# Mutating an antibody Fv against a charged site on bis(5'-nucleosyl)-tetraphosphatase

This site confronts a binder with opposite charges at close quarters. Glutamates and lysines mingle along exposed loops, with little hydrophobic surface between them, so a side chain that suits one residue may repel its neighbour. The target is the asymmetrical bis(5'-nucleosyl)-tetraphosphatase of a candidate division WOR-3 bacterium. Nothing here is measured in a lab: the structures are computed, and each effect is judged from the modelled interface.

Target sequence: MKPLKKVKEVSSGFVVYTIDRERILYLLLKHTTHWSFPKGHIEHRDNNDLLATAKREMMEETGIENFEIIDGFHKVLSYTFIKDNAEVTKDVHYFLARCFKKEPIELSKEHTDYGWFPLRVAYIKLKFENARELLLEAHEFIKKIHGI

Starting Fv: VH: EVKLHQSGAELVNPGASVKISCKAPGYLFTSSKMEWVKQRPGHGLEWIGEIYPGDGDTNYNEKFKDKATFTADTSSNTAYMQLSSLTSDDSAVYYCAKILKGYWGQGTTVTVSS VL: DIELTQSPSSMYASLGERVTITCKASQDISNKLNWFQQKPGKSPKTLIYHADNLYDGVPSRFSGSGSGQDYSLIISSLEFEDMGIYYCLQYKDKPWTFGGGTKLELK

Computed backbone of the complex, before any changes:
């Protein structure tokens, strides 16, 4: 069997949270059957700026206009899958964004649901281990910067 | 102040058409869909349908699919709803809205004369 | 189409009274429900989104609750400016549908 062609994809997004009455809530979006954080592919108009990609995808996928980017958090999730006879390696760069409240959400067409979830529920809904690890790392970071 | 501005009241003959405009700020216009809503005097609210101004995609309530046509002009940040073959049942106030964002136009009264 | 049944269709209430308006969906709508207030001659104003989230600038005496098919709008202490008609909207499935409205009048 010949080696598959290797392709690399890069996406960017945010772990999105708010603090509601001293409770940390995470925004998750549902695509078909799985939940994830807001993210999307880099595009030419982003000028190789991963943060610009994350901001654009945040607004496009959730309709949220008011959020603060939290400095000092940047994680990369990498995974590989087969598509069209190619081995695709995808890197998703995650930054951290805070909403000042549970913002009204307008989902993009490809998403079927959303929710603001506390840690335990978010963990259950994120079925992939690397996403769960990201959530836990973000949670510890958020607790540290807010003195919780 | 209202962020969505609709065109003025219309008095029209039965069988004619009318086109209602709805202007939004540019940052708001393409970032979310535009809904259209009908309210007859003394009646509730009816969702007519929606348009995604970014790509022009539309969804119509089946009840209105032969009555209403949506378009959007991104150069002027204006959405339009055309109502065709007007009858007295079409006399109503019509709203544009970005409902999930909480923005509503001021309403456009359409009166179909007998 | 998902049918929303609001109760009551109209009511009188006194200043300071706790008011509850209900909206029952014909099937599960998974908290995809908004509440609106409309005053005579005015466009609707969003009060509550996604069943229980207070919209910006809406007084804290308003709240929403419920899940599945059963939802409520609550005014903890009625004020004079709360007179008007209240509507629920489901956005779970298209076509989106509104409840029939609840007219709230001062006693």
């Amino acid at each position: 069997m010949k080696p598959l062609k290797k392709v690399k994809e890069v996406s960017s997004g945010f772990v999105v949270y708010t603090i509601d009455r001293e409770r940390i809530l995470y925004l998750l979006l549902k695509h078909t059957t799985h939940w994830s954080f807001p993210k999307g592919h880099i595009e030419h108009r982003d000028n190789n700026d991963l943060l610009a990609t994350a901001k654009r995808e945040m607004m496009e996928e959730t309709g949220i206009e008011n959020f603060e980017i939290i400095d000092g958090f940047h994680k990369v999730l990498s995974y590989t899958f087969i598509k069209d006879n190619a081995e695709v390696t995808k890197d998703v760069h995650y930054f951290l964004a805070r909403c000042f409240k549970k913002e009204p959400i307008e989902l993009s067409k490809e998403h079927t649901d959303y929710g603001w979830f506390p840690l335990r529920v978010a963990y259950i809904k994120l079925k992939f281990e690397n996403a769960r690890e990201l959530l836990l790392e973000a949670h510890e970071f958020i607790k540290k910067i807010h003195g919780i | 102040e209202v962020k969505l501005h609709q065109s003025g009241a219309e008095l029209v003959n039965p069988g004619a058409s009318v086109k209602i405009s709805c202007k939004a700020p540019g940052y708001l216009f393409t970032s979310s869909k535009m809904e259209w809503v009908k309210q007859r005097p003394g009646h509730g609210l009816e969702w007519i349908g929606e348009i995604y101004p970014g790509d022009g995609d539309t969804n119509y309530n089946e009840k209105f699919k032969d009555k209403a046509t949506f378009t959007a002009d991104t150069s002027s940040n204006t959405a339009y709803m055309q109502l065709s073959s007007l009858t007295s049942d079409d006399s109503a106030v019509y709203y544009c809205a970005k409902i999930l964002k909480g923005y509503w136009g001021q309403g456009t009264t359409v009166t179909v004369s007998s | 189409d998902i049918e929303l049944t609001q109760s009551p269709s109209s009511m009188y209430a006194s200043l300071g009274e706790r008011v509850t308006i209900t909206c029952k969906a014909s099937q599960d709508i998974s908290n995809k429900l908004n509440w609106f207030q409309q005053k005579p001659g005015k466009s609707p104003k969003t009060l509550i989104y996604h069943a229980d989230n207070l919209y910006d600038g809406v007084p804290s005496r308003f709240s929403g609750s419920g899940s599945g098919q059963d939802y409520s709008l609550i005014i903890s202490s009625l004020e004079f400016e709360d007179m008007g008609i209240y509507y629920c909207l489901q956005y779970k499935d298209k076509p989106w549908t509104f409840g029939g409205g609840t007219k709230l009048e001062l006693k």

Binder residues are labelled HC (heavy chain) or LC (light chain), and unlabelled residues belong to the target. Numbering is sequential along each chain and follows no antibody scheme.

In the starting design, HC CDR-H2 surrounds Lys109, CDR-H3 meets Gly63, Glu65 and Glu106, and the light chain covers Lys101 to Pro104, along with Asp113 and Tyr114. This design is the first lead, and each variant is built from and compared with the current lead.

## HC P53T

HC P53T makes predicted binding much stronger. Neither proline nor threonine at this CDR-H2 position contacts the target steadily, but the surrounding interface shifts. HC Lys98 gains a salt bridge to Glu106, HC Ser31 packs against Glu60 and HC Lys101 against Gly63, while HC Lys33 loses its backbone hydrogen bond to Glu106. Removing the proline ring may let the loops settle differently. This variant becomes the current lead.

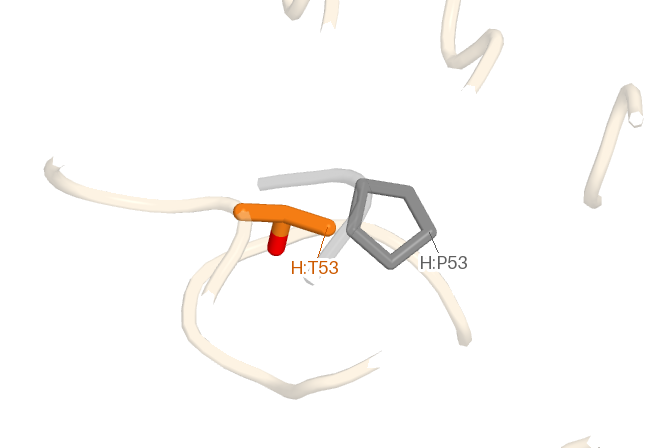
HC P53T, with no target residue near enough to draw; close-ups show the old side chain in gray, the new one in orange and target residues in blue. Here and below, any dashes link polar atoms that lie close in one sampled model; the description keeps to bonds found in a majority of the models.

## LC Y49F

Predicted binding is stronger with the framework mutation LC Y49F. The tyrosine lies against Lys102, Glu103 and Pro104 and hydrogen-bonds to the Lys102 backbone. Phenylalanine gives up that bond but keeps the packing, and LC Tyr55 now rests on Pro104. The ring therefore appears to matter more than its hydroxyl. The mutation is carried forward.

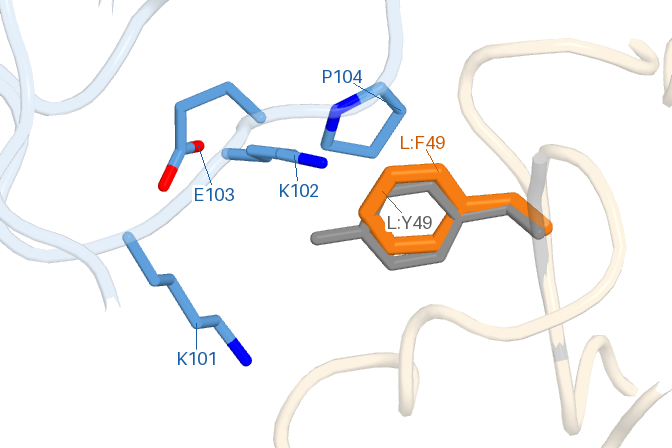
LC Y49F with target residues Lys101 to Pro104.

## LC L33V

LC L33V leaves predicted binding essentially unchanged. Neither leucine nor the shorter valine holds a contact with the target from this CDR-L1 position. The current lead stays.

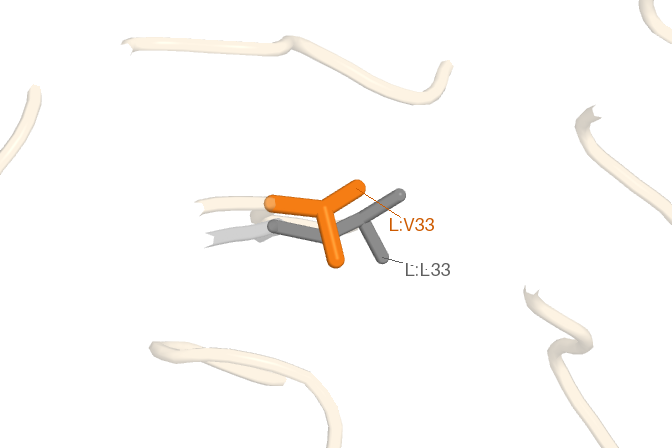
LC L33V, with no target residue in drawing range.

## HC Y103W

With HC Y103W, predicted binding is weaker. The CDR-H3 tyrosine packs against Glu65 and hydrogen-bonds to it, whereas tryptophan only grazes it. HC Lys101 also loses its packing on Glu65. The phenolic hydroxyl probably reaches the carboxylate in a way the bulkier indole cannot, and tyrosine is retained.

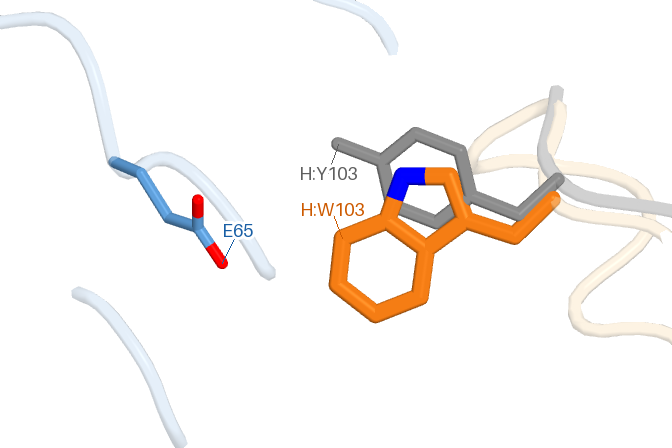
HC Y103W beside target Glu65.

## LC N31Y

LC N31Y has little effect on predicted binding. Neither residue engages the target from this part of CDR-L1, so the added ring finds no partner. Elsewhere, HC Ser31 slips off Glu60 at no evident cost. The mutation is not kept.

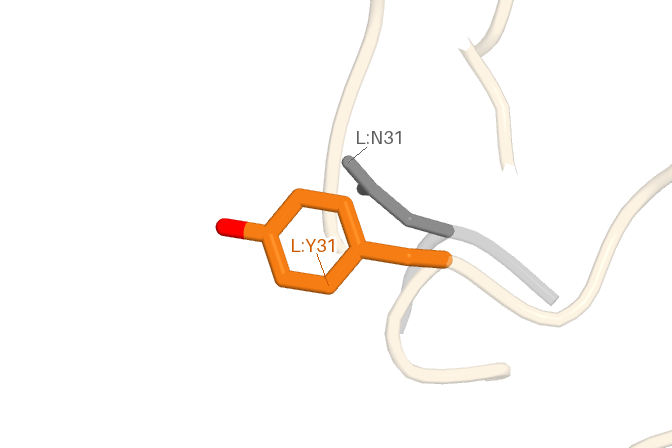
LC N31Y, with no target residue close enough to show.

## HC E35D, HC Y52R, LC K32S and LC N53P

Combining HC E35D, HC Y52R, LC K32S and LC N53P makes predicted binding much weaker, and the variant has no reliable docking position. In the current lead, HC Glu35 sits near the like-charged Glu106, HC Tyr52 packs against Lys109, LC Lys32 pairs with Asp113, and LC Asn53 touches Lys102. Arginine could repel Lys109, serine cannot form the salt bridge, and proline could distort CDR-L2. Their effects cannot be separated, and all four mutations are dropped.

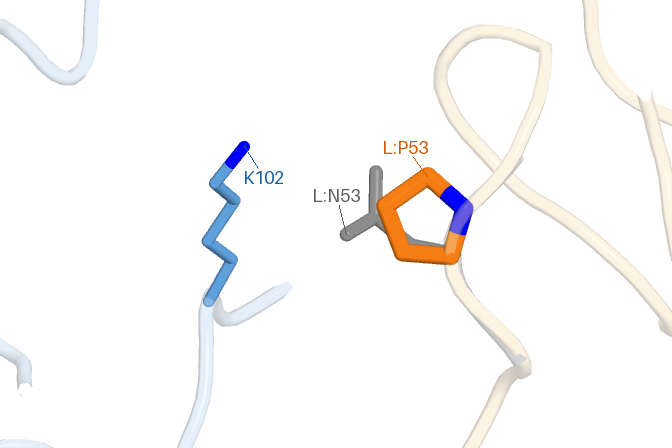
LC N53P near target Lys102, with the variant laid onto the current lead's pose.

## HC L100K

Predicted binding is far weaker after HC L100K. The CDR-H3 leucine only brushes Pro104 and Ile105, yet lysine leaves the placement of the Fv uncertain. Those light contacts do not explain so large a loss, although a charge may be poorly accommodated beside these nonpolar residues. Leucine stays.

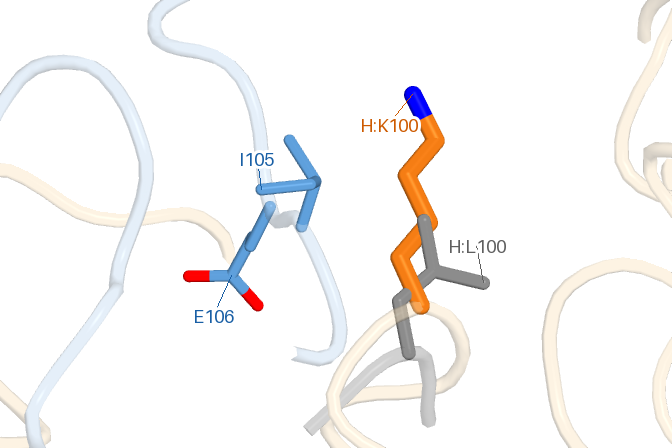
HC L100K with target Ile105 and Glu106, superimposed on the current lead's pose.

## HC S31G, HC K101F, LC L54V and LC Y55I

Together, HC S31G, HC K101F, LC L54V and LC Y55I give much weaker predicted binding, with no dependable model of the complex. In the current lead, HC Ser31 touches Glu60, while HC Lys101 forms a salt bridge with Glu65 and a hydrogen bond to the Gly63 backbone. LC Leu54 makes a backbone hydrogen bond to target Lys101, and LC Tyr55 packs against Pro104. Since every position makes a contact, this variant alone cannot assign the blame. It is discarded.

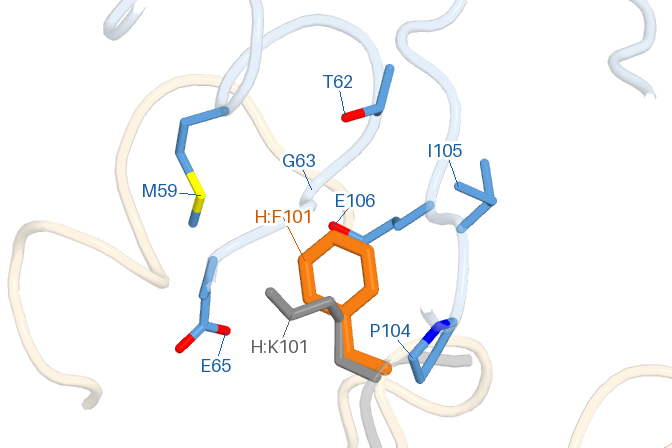
HC K101F, overlaid on the current lead's pose, among target residues including Gly63, Glu65 and Glu106.

## HC S31A

Predicted binding is about the same with HC S31A. Alanine packs against Glu60 as serine does, suggesting that this CDR-H1 contact needs no hydroxyl. The current lead keeps serine.

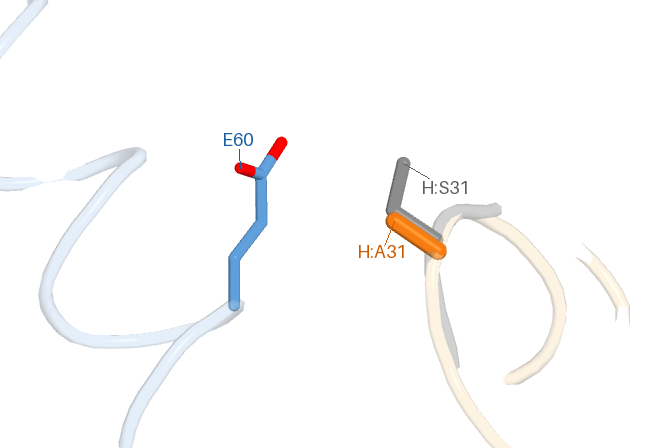
HC S31A next to target Glu60.

## LC H50I

LC H50I results in weaker predicted binding. The CDR-L2 histidine has only marginal contact with Tyr114, and isoleucine packs against it more fully. The contacts thus leave the loss unexplained, and show that added packing need not be a gain. Histidine is retained.

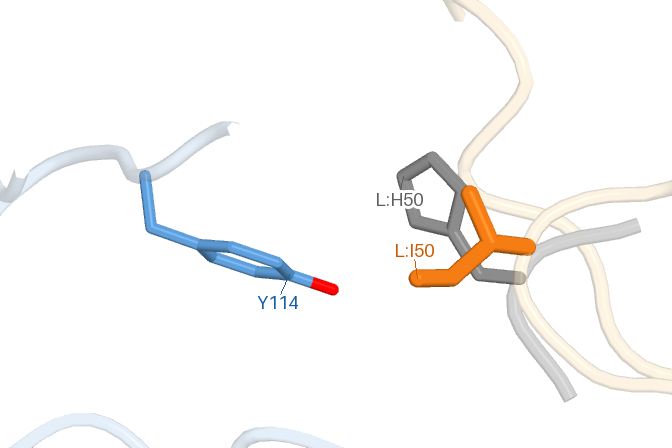
LC H50I beside target Tyr114.

## HC Y52F, HC D55Y, HC D57E and LC N53T

The variant carrying HC Y52F, HC D55Y, HC D57E and LC N53T shows much weaker predicted binding and cannot be placed with confidence. The HC mutations all alter the cradle around Lys109, where HC Tyr52 supplies packing and both aspartates form salt bridges. One carboxylate is removed and the other sits on a longer side chain, which plausibly spoils the fit. However, LC Asn53, which touches Lys102, changes too, so the cause is unresolved. None is carried forward.

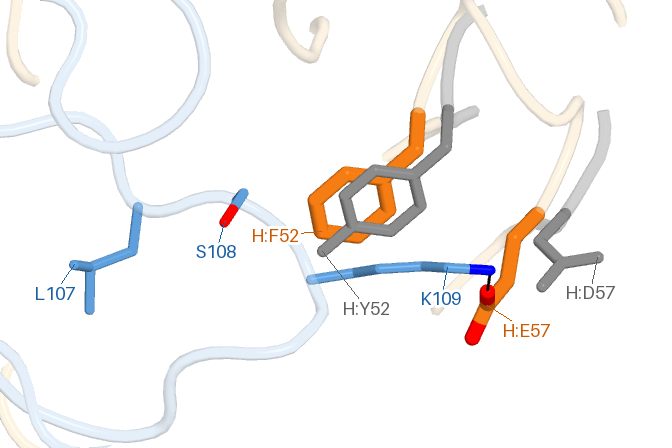
HC Y52F and HC D57E with target Leu107, Ser108 and Lys109.

## LC F49L

LC F49L leads to far weaker predicted binding. Phenylalanine spans Lys102, Glu103 and Pro104, but leucine reaches only Pro104. The heavy chain also loses packing on Glu60, Gly63 and Glu65. A regained backbone hydrogen bond from HC Lys33 to Glu106 and closer contact between LC His50 and Tyr114 do not compensate. This loop seems to need a broad, flat partner, and phenylalanine stays.

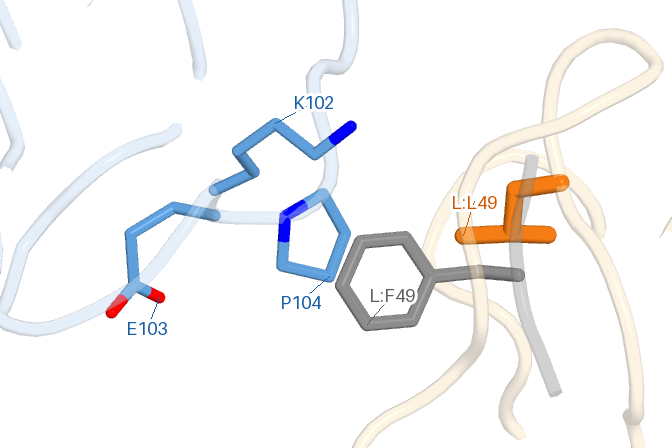
LC F49L against target Lys102, Glu103 and Pro104.

## LC F49M

Predicted binding is also much weaker with LC F49M, which yields no trustworthy docking position. Methionine is hydrophobic but flexible, and presumably cannot reproduce the ring's packing across Lys102 to Pro104. The results with tyrosine, phenylalanine, leucine and methionine all fit a preference for an aromatic side chain. The current lead stands.

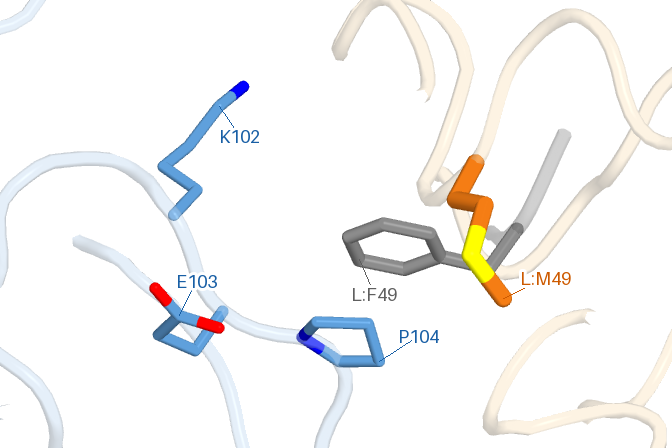
LC F49M with target residues Lys102 to Pro104.

## HC K101F

On its own, HC K101F makes predicted binding much weaker and leaves the complex poorly defined. The lysine packs against Gly63, Glu65 and Glu106, hydrogen-bonds to the Gly63 backbone and pairs with the Glu65 carboxylate. Phenylalanine can make neither polar interaction, which likely explains the loss. This mutation could account for the earlier combined result, though it does not clear its companions there. Lysine is kept.

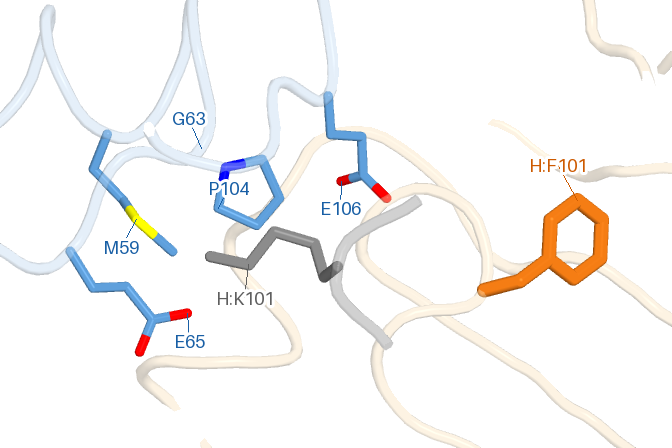
HC K101F laid onto the current lead's pose, with target Met59, Gly63, Glu65, Pro104 and Glu106.

## HC T30R, HC M34I, HC G54K and LC L33V

With HC T30R, HC M34I, HC G54K and LC L33V, predicted binding is stronger. None of the original residues holds a target contact. The new HC Lys54 forms a salt bridge with Glu60, although both it and HC Arg30 lie near the like-charged Arg45. HC Ile34 and LC Val33 make no steady contact, and the latter is neutral when tried alone.

CDR-H1 also engages differently. HC Tyr27 hydrogen-bonds to Glu65, HC Ser32 packs against Glu106, and HC Ser31 trades its Glu60 contact for a hydrogen bond to the Met59 backbone. The new salt bridge may contribute, but no single mutation can be credited. All four are carried forward.

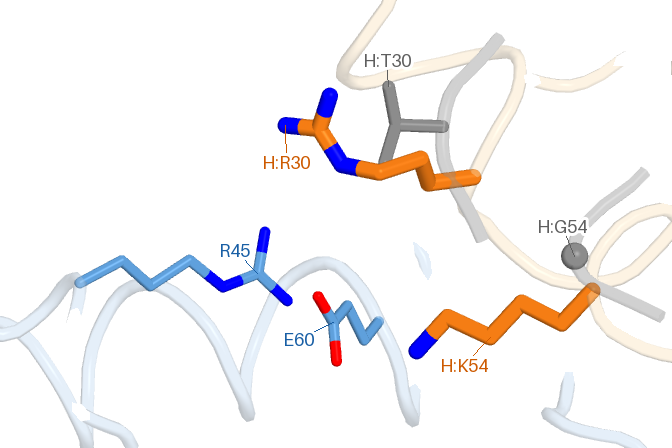
HC G54K and HC T30R with target Arg45 and Glu60.

## The final design

This last variant is the best overall, with a confidently modelled interface and much stronger predicted binding than the start. It carries HC T30R, M34I, P53T and G54K, plus LC L33V and Y49F.

Final Fv: VH: EVKLHQSGAELVNPGASVKISCKAPGYLFRSSKIEWVKQRPGHGLEWIGEIYTKDGDTNYNEKFKDKATFTADTSSNTAYMQLSSLTSDDSAVYYCAKILKGYWGQGTTVTVSS VL: DIELTQSPSSMYASLGERVTITCKASQDISNKVNWFQQKPGKSPKTLIFHADNLYDGVPSRFSGSGSGQDYSLIISSLEFEDMGIYYCLQYKDKPWTFGGGTKLELK

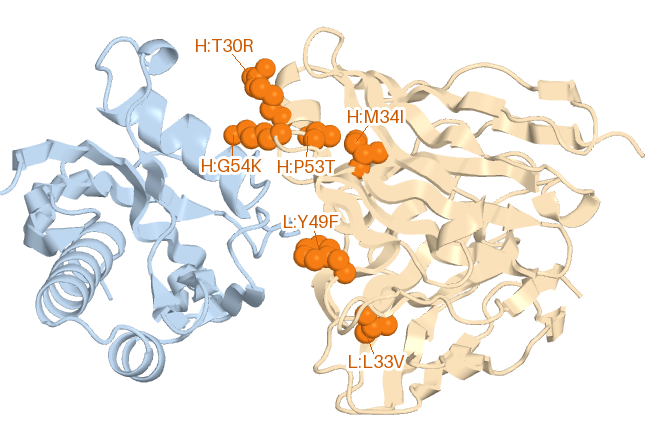
The whole final complex, with the target in pale blue, the binder in pale orange and side chains that differ from the start as orange spheres.

## What the target wants from a binder

The predictions favor an aromatic ring at LC position 49, ideally phenylalanine, lying across Lys102 to Pro104. Around Glu65, they favor HC Lys101 for its charge and its hydrogen bond to the Gly63 backbone, and HC Tyr103 for its hydroxyl. Threonine is preferred to proline at HC position 53, apparently through an indirect effect.

The best model also matches charges locally: HC Lys54 with Glu60, HC Lys98 with Glu106, LC Lys32 with Asp113, and HC Asp55 and Asp57 with Lys109, backed by HC Tyr52. These pairings are less certain, because none is tested by a single mutation.

The predictions argue against leucine or methionine at LC position 49, isoleucine at LC position 50, lysine at HC position 100, and phenylalanine or tryptophan in place of HC Lys101 or HC Tyr103, respectively. On this largely polar site, they favor well-placed charges and hydrogen-bond donors around an aromatic anchor over added hydrophobic bulk.